# Editing a nanobody against ribonuclease P protein component 2

The target is ribonuclease P protein component 2 from Aeropyrum pernix.

Target sequence: MRLRRLAGRRPRRRYVAFEVLSLDGPPPGKGEFEEALRGVYLKAFGAESLALARPRIVYYEEESGRGVVAVVRDYRYHILAALGLVRMAGGRRVLVVPLRTSGTVKGALRAFRSPGAPGRGGV

Starting nanobody, numbered sequentially along the chain: EVQLLESGGGEVQPGGSLRLSCAASGFLSGLLLMSWYRQAPGKQREWVSTIASGGTTSYAESVKGRFTISRDNAKNTLYLQMSSLRAEDTAVYYCATRVLRPPSPGSLTVESYWGQGTLVTVKP

In silico complex, binder last:
């Protein structure tokens, strides 16, 4: 175990499913949310943490605000905190609700068995 | 499971007022926000107003200053007070909620519940 970690370990990832609830109309776009999330992460944890954590939105449904962020495993709690720190994205006030953490994207996506956000045609 | 029932729609002259109600029942634990949406004939449904569980309110620009959202927590009823009504406010108005649910240990979802709508017609 220790030798594998020293000799060529690949970073393990975690995937956090979340939903962005907009208080000011439709949810923000993917780029708007990514910018906000990166900004709060940087402010809270600094540039070195951000560079090591490498958060990346790997799924985002703009109609509902449903998304999945990938992060290096050791930084899973940093990304959970950062999600809760996002208060504004794309000029809209938002509430970000973390839903499920999984070792796979498929596992994280199981959080989204319900229809999409109100006003986007889902029930 | 949440049930929503809208009422208070009807016909009104321009400049008039109406008060819409949305009675919520069922398992209301985990309620995050309640909203009004509207859909005019041939158009996409659009957001009108939201009240968060903590009381924060917000409004679409087209209704700001004319519409007021409120909630009676004791009755679990959402209201939309509409004034200075215009022909472009003619639409079916829908009540909606977003509710946090734990479908299994260690997992959450945000579920959406919708009413059937109530028609508001503003005559020319």
């Amino acid at each position: 175990m220790r030798l594998r970690r020293l000799a060529g370990r690949r970073p393990r990832r975690r995937y956090v499913a979340f939903e962005v609830l907009s208080l000011d109309g439709p949810p923000p776009g993917k780029g708007e949310f990514e910018e906000a999330l990166r900004g709060v992460y940087l402010k809270a944890f600094g540039a070195e943490s951000l560079a090591l954590a490498r958060p990346r939105i790997v799924y985002y449904e703009e109609e509902s605000g449903r998304g999945v962020v990938a992060v290096v495993r050791d930084y899973r709690y940093h990304i959970l905190a950062a999600l809760g720190l996002v208060r504004m994205a794309g000029g809209r006030r938002v509430l970000v609700v973390p839903l499920r953490t999984s070792g796979t994207v498929k596992g994280a996506l199981r959080a989204f068995r319900s229809p999409g956000a109100p006003g986007r045609g889902g029930v | 499971e949440v049930q929503l029932l809208e009422s208070g729609g009807g016909e009104v002259q321009p400049g008039g007022s109406l008060r819409l109600s949305c009675a919520a029942s069922g398992f209301l634990s985990g309620l995050l926000l309640m909203s009004w949406y509207r859909q005019a004939p041939g158009k996409q449904r659009e957001w009108v107003s939201t009240i968060a569980s903590g009381g924060t309110t917000s409004y679409a620009e087209s209704v700001k200053g004319r519409f007021t959202i409120s909630r009676d927590n004791a009755k679990n009823t959402l209201y939309l007070q509409m004034s200075s009504l215009r022909a472009e406010d003619t639409a079916v108005y829908y009540c909606a909620t977003r509710v946090l649910r734990p479908p299994s240990p260690g997992s959450l979802t945000v579920e959406s519940y919708w009413g059937q709508g109530t028609l508001v017609t503003v005559k020319p």

Every structure and every verdict on binding here comes from a computed prediction, not a measurement.

## T56->Y, S58->Y, G106->V, V110->H

How do two tyrosines in CDR2, with valine and histidine in CDR3, compare with the starting nanobody, our initial reference?

Prediction: The mutant ranks far lower and cannot be placed reliably on the target. In the reference, binder S58 hydrogen-bonds to the backbone of target L23, and binder V110 rests against target strand residues E19, L21 and V97. A polar histidine may suit that largely hydrophobic patch poorly, though any of the edits could contribute.

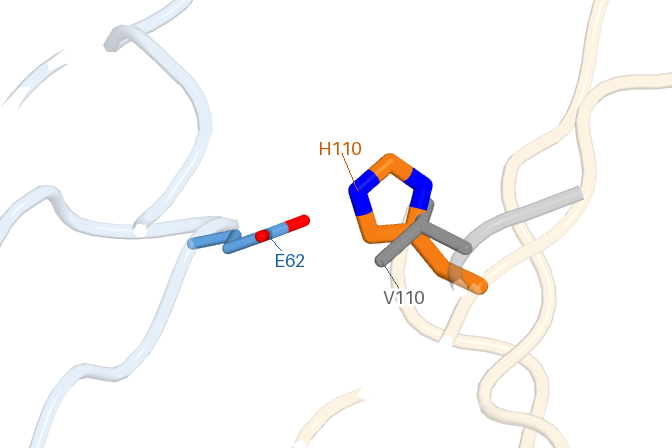
V110->H near target E62, with the old binder overlaid on the new pose, the old side chain gray, the new orange and target residues blue. In every panel, a dashed line is a polar contact in that particular model; only those that persist from model to model count as bonds in the text.

## T57->Q, S58->D, L100->F, T109->V

What follows from glutamine and aspartate in CDR2, plus phenylalanine and valine in CDR3?

Prediction: These edits are predicted to destabilize the complex greatly, leaving its arrangement uncertain. Binder L100 and T109 only graze the target in the reference, whereas T57 makes a backbone hydrogen bond to target R93. Changing T57 and charging its neighbor may disturb that attachment.

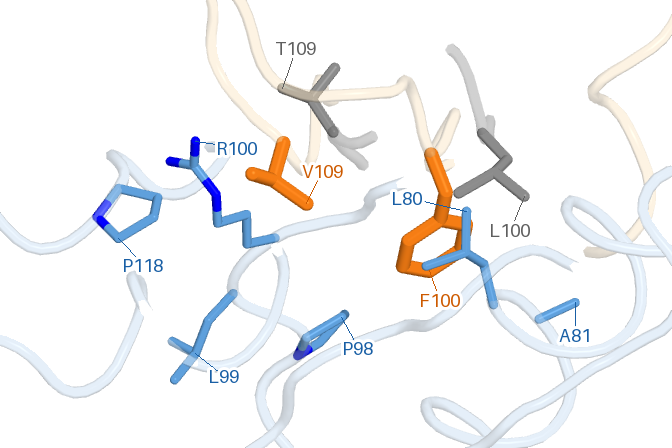
T109->V and L100->F, overlaid near target P98, L99 and R100.

## A52->W, T97->V, L108->M, S112->W

How does the nanobody fare with a tryptophan in each of CDR2 and CDR3, alongside two milder CDR3 edits?

Prediction: It scores far below the reference, without a dependable pose. Originally, binder A52 brushes target L23, and binder S112 brushes the target loop from G116 to P118. Neither site necessarily has room for an indole ring.

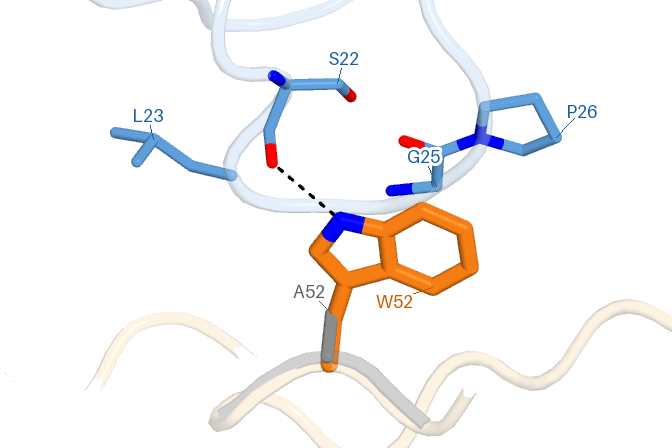
A52->W, overlaid near target S22, L23, G25 and P26.

## T50->F, T56->E

What happens when two CDR2 threonines become aromatic and acidic?

Prediction: The result is a far poorer predicted binder with no trustworthy placement. In the reference, binder T50 lightly contacts target L23, as binder T56 does target R93. Phenylalanine may crowd the target loop, but this pair does not separate its effect from glutamate's.

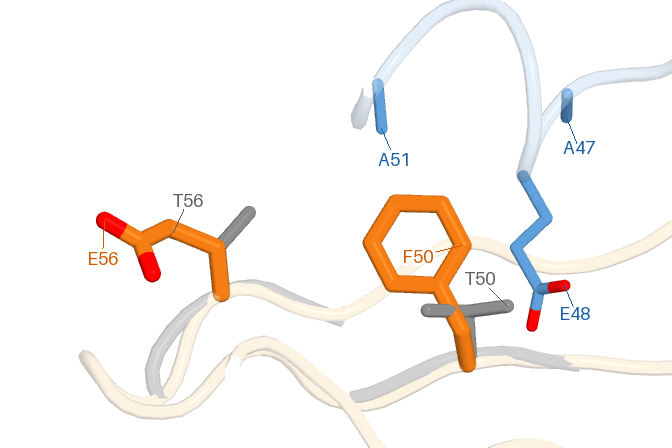
T50->F and T56->E, overlaid near target A47, E48 and A51.

## A52->L, S107->G, S112->G

What is the effect of leucine in CDR2 and two glycines in CDR3?

Prediction: The combination is predicted to be very harmful, and the new contacts are uncertain. Glycine removes the hydroxyl with which binder S107 hydrogen-bonds to target R100, and may loosen CDR3. Leucine also adds bulk beside target L23.

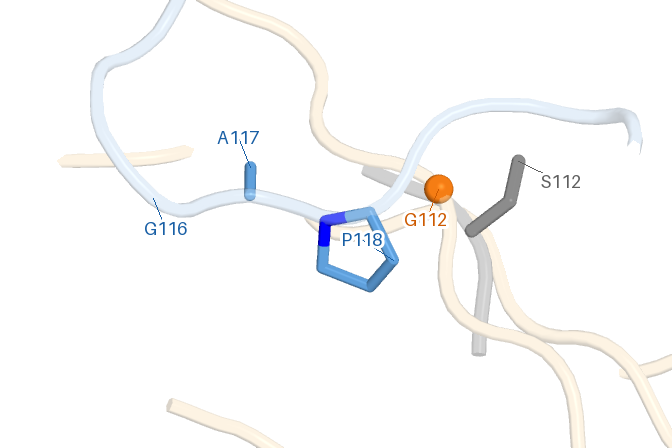
S112->G beside target G116, A117 and P118.

## L33->Y, S58->R, T97->I, V110->R

Where does a mutant rank with larger side chains in all three CDRs, including two arginines?

Prediction: It ranks far lower, with no convincing bound arrangement. Binder L33 and V110 both lie against target L21 in the reference. Arginine at 110 could in principle pair with target E19, but probably sacrifices a compact hydrophobic fit.

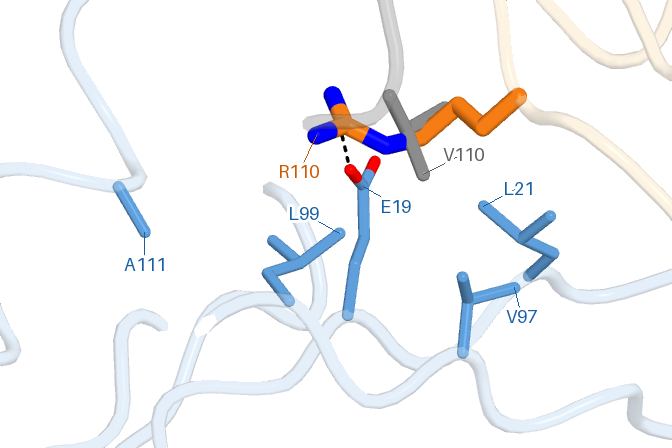
V110->R among target E19, L21, V97, L99 and A111.

## L33->N, T97->Y, E111->Q

How does asparagine in CDR1 fare with tyrosine and glutamine in CDR3?

Prediction: This mutant scores far below the reference, and its position is unresolved. Binder T97 and E111 have no consistent target partners to lose. Replacing the hydrophobic L33 against target L21 is a plausible cause, although tyrosine might also reshape CDR3.

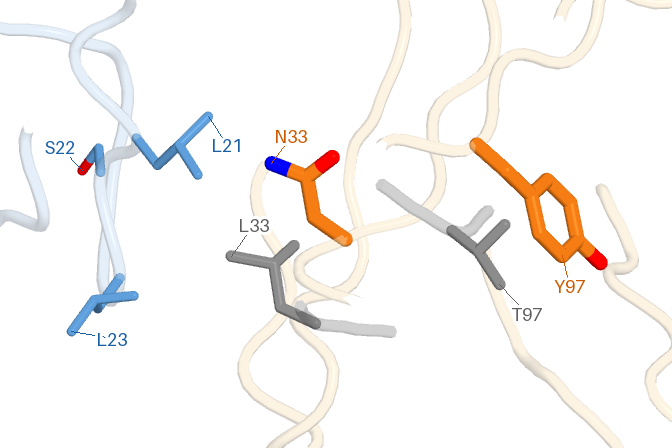
L33->N and T97->Y near target L21, S22 and L23.

## A52->L, L100->W, T109->W, V110->E

What comes of leucine in CDR2 with two tryptophans and a glutamate in CDR3?

Prediction: The set is predicted to destabilize the complex severely, and no reliable pose emerges. Glutamate puts a negative charge where binder V110 meets target E19 and its hydrophobic neighbors. Repulsion, charge burial and the other edits' bulk could all contribute.

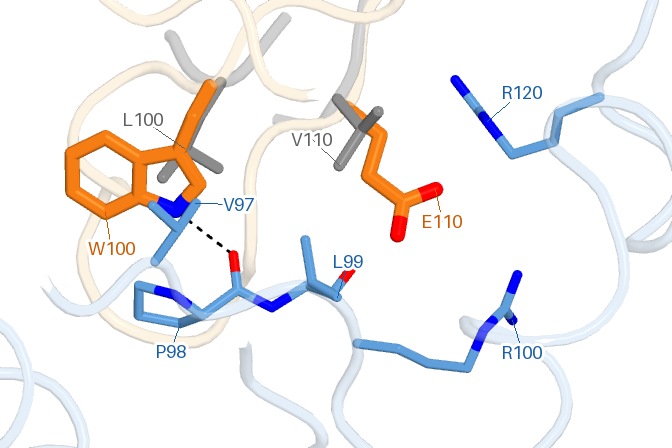
V110->E and L100->W, overlaid near target V97, P98, L99 and R100.

## P102->V, L108->Y, V110->I

How do three uncharged replacements confined to CDR3 compare?

Prediction: They are predicted to stabilize the complex, and this mutant becomes the reference. Binder I110 keeps valine's contacts with target E19, L21 and V97 and also reaches L99, suggesting that its extra carbon fills the patch better. Binder Y108 preserves leucine's packing and backbone-to-backbone hydrogen bond with target L99. Binder position 102 has no steady contact before or after. No edit can be credited alone.

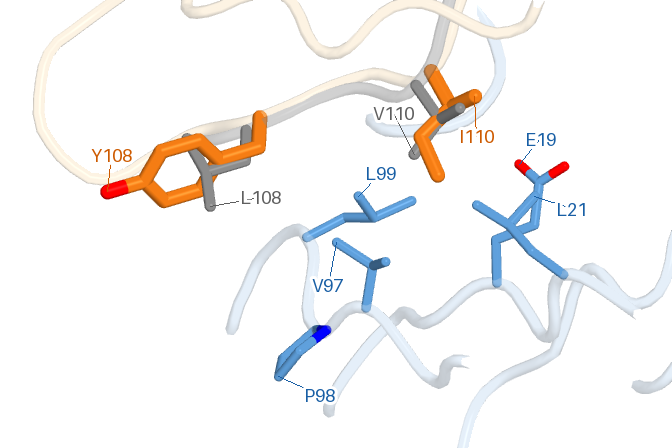
V110->I and L108->Y with target E19, L21, V97, P98 and L99.

## A52->L, Y108->L, T109->I, I110->V

What if CDR3 positions 108 and 110 revert, with isoleucine between them and leucine in CDR2?

Prediction: The mutant is a far poorer predicted binder, lacking a dependable placement. The reversion at 110 removes the carbon that apparently reaches target L99. Every mutant enlarging binder A52 has also fared badly, hinting at limited room near target L23, though that edit never comes alone.

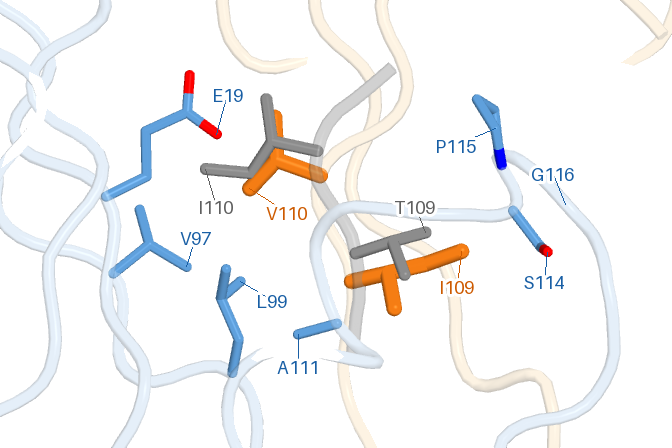
I110->V and T109->I, overlaid near target E19, V97, L99 and A111.

## S29->F, Y108->L, I110->V

How do the same reversions fare with phenylalanine in CDR1?

Prediction: The mutant ranks lower, so the reference stands. Binder V110 still meets target L21 and V97 but loses E19 and L99. Binder L108 retains its hold on target L99, and F29 finds no regular partner. New framework contacts, from binder Y37 to target V123 and binder W47 to target L23, apparently fail to offset the thinner packing at 110.

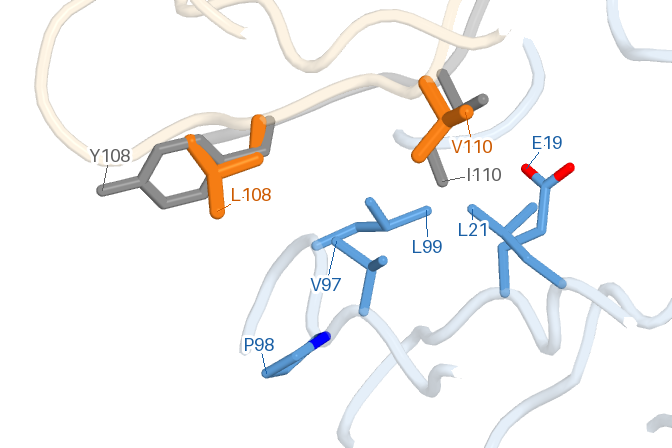
I110->V and Y108->L with target E19, L21, V97, P98 and L99.

## S29->D, P103->V

What do aspartate in CDR1 and valine in place of a CDR3 proline bring?

Prediction: The pair is predicted to be helpful and joins the reference. Neither position contacts the target consistently, before or after, so their own contacts do not explain the gain. Binder T109 does acquire a hydrogen bond to the backbone of target helix residue A111, perhaps because removing proline lets CDR3 settle differently.

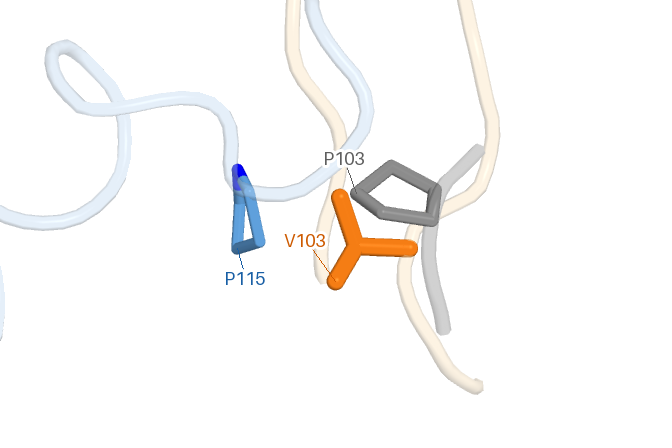
P103->V with target P115.

## S53->G, T56->E, S58->G, S107->D

Where do two glycines and a glutamate in CDR2, plus aspartate in CDR3, leave the nanobody?

Prediction: It scores above the reference and replaces it. Binder D107 packs against target R100 and forms a salt bridge where serine offers a hydrogen bond, a plausible gain from complementary charge. Binder position 56 goes from grazing target R93 to resting on target L23.

Binder G58 gives up serine's hydrogen bond and only skims target L23 and R93, so that bond is dispensable here. T56->E also appears in the unsuccessful pairing with T50->F, which suggests that phenylalanine or the surrounding sequence accounts for that loss.

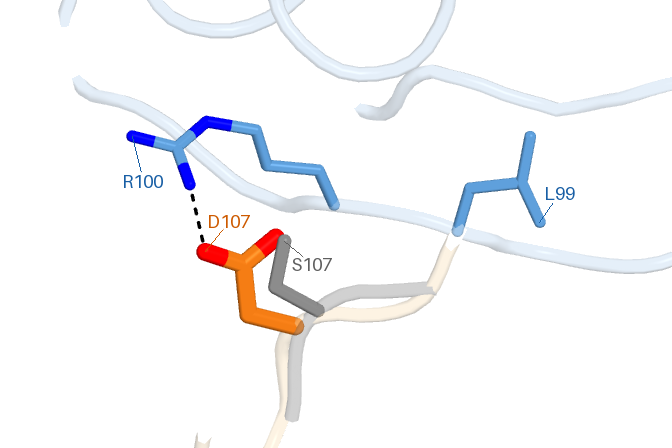
S107->D beside target L99 and R100.

## D29->F, G30->N, E56->T, I110->V

What happens when two CDR1 edits accompany reversions in CDR2 and CDR3?

Prediction: They are predicted to be very harmful, giving no credible pose, and are not kept. The reversions shorten binder E56, which lies against target L23, and binder I110, which covers the strand patch. Yet the starting nanobody docks with threonine and valine there, so the CDR1 edits or the changed background probably matter too.

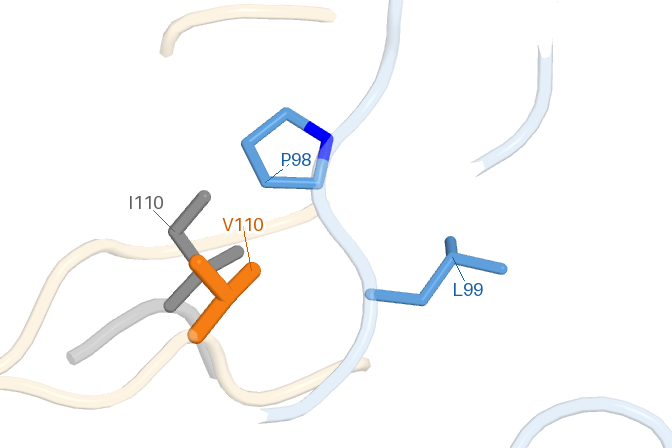
I110->V, overlaid near target P98 and L99.

## What this target wants from a binder

The best design carries S29->D, S53->G, T56->E, S58->G, P102->V, P103->V, S107->D, L108->Y and V110->I. It ranks far higher than the start and has a confidently predicted interface.

Final sequence: EVQLLESGGGEVQPGGSLRLSCAASGFLDGLLLMSWYRQAPGKQREWVSTIAGGGETGYAESVKGRFTISRDNAKNTLYLQMSSLRAEDTAVYYCATRVLRVVSPGDYTIESYWGQGTLVTVKP

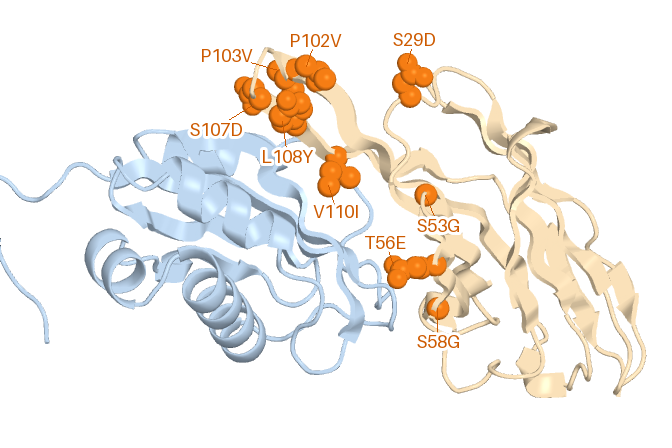
The whole final complex, with the target pale blue, the binder pale orange and side chains that differ from the start as orange spheres.

The predictions favor hydrophobic coverage of the target's strands. Binder L32 and L33 meet target L21, while isoleucine at binder position 110 spans target E19, L21, V97 and L99. Binder position 108, as leucine or tyrosine, packs and pairs backbones with target L99. At the edges, binder W47 covers target loop residues L23 to G25, binder E56 adds packing on L23, and binder R45 meets target V123.

Around this core, the predictions favor matched polar groups: salt bridges from binder R98 to target E19 and binder D107 to target R100, with hydrogen bonds from binder T57 to target R93 and binder T109 to target A111.

They disfavor mutants with polar or charged replacements at binder positions 33 and 110, or larger side chains at 50, 52 and 58. Because every mutant combines edits, these preferences remain inferences.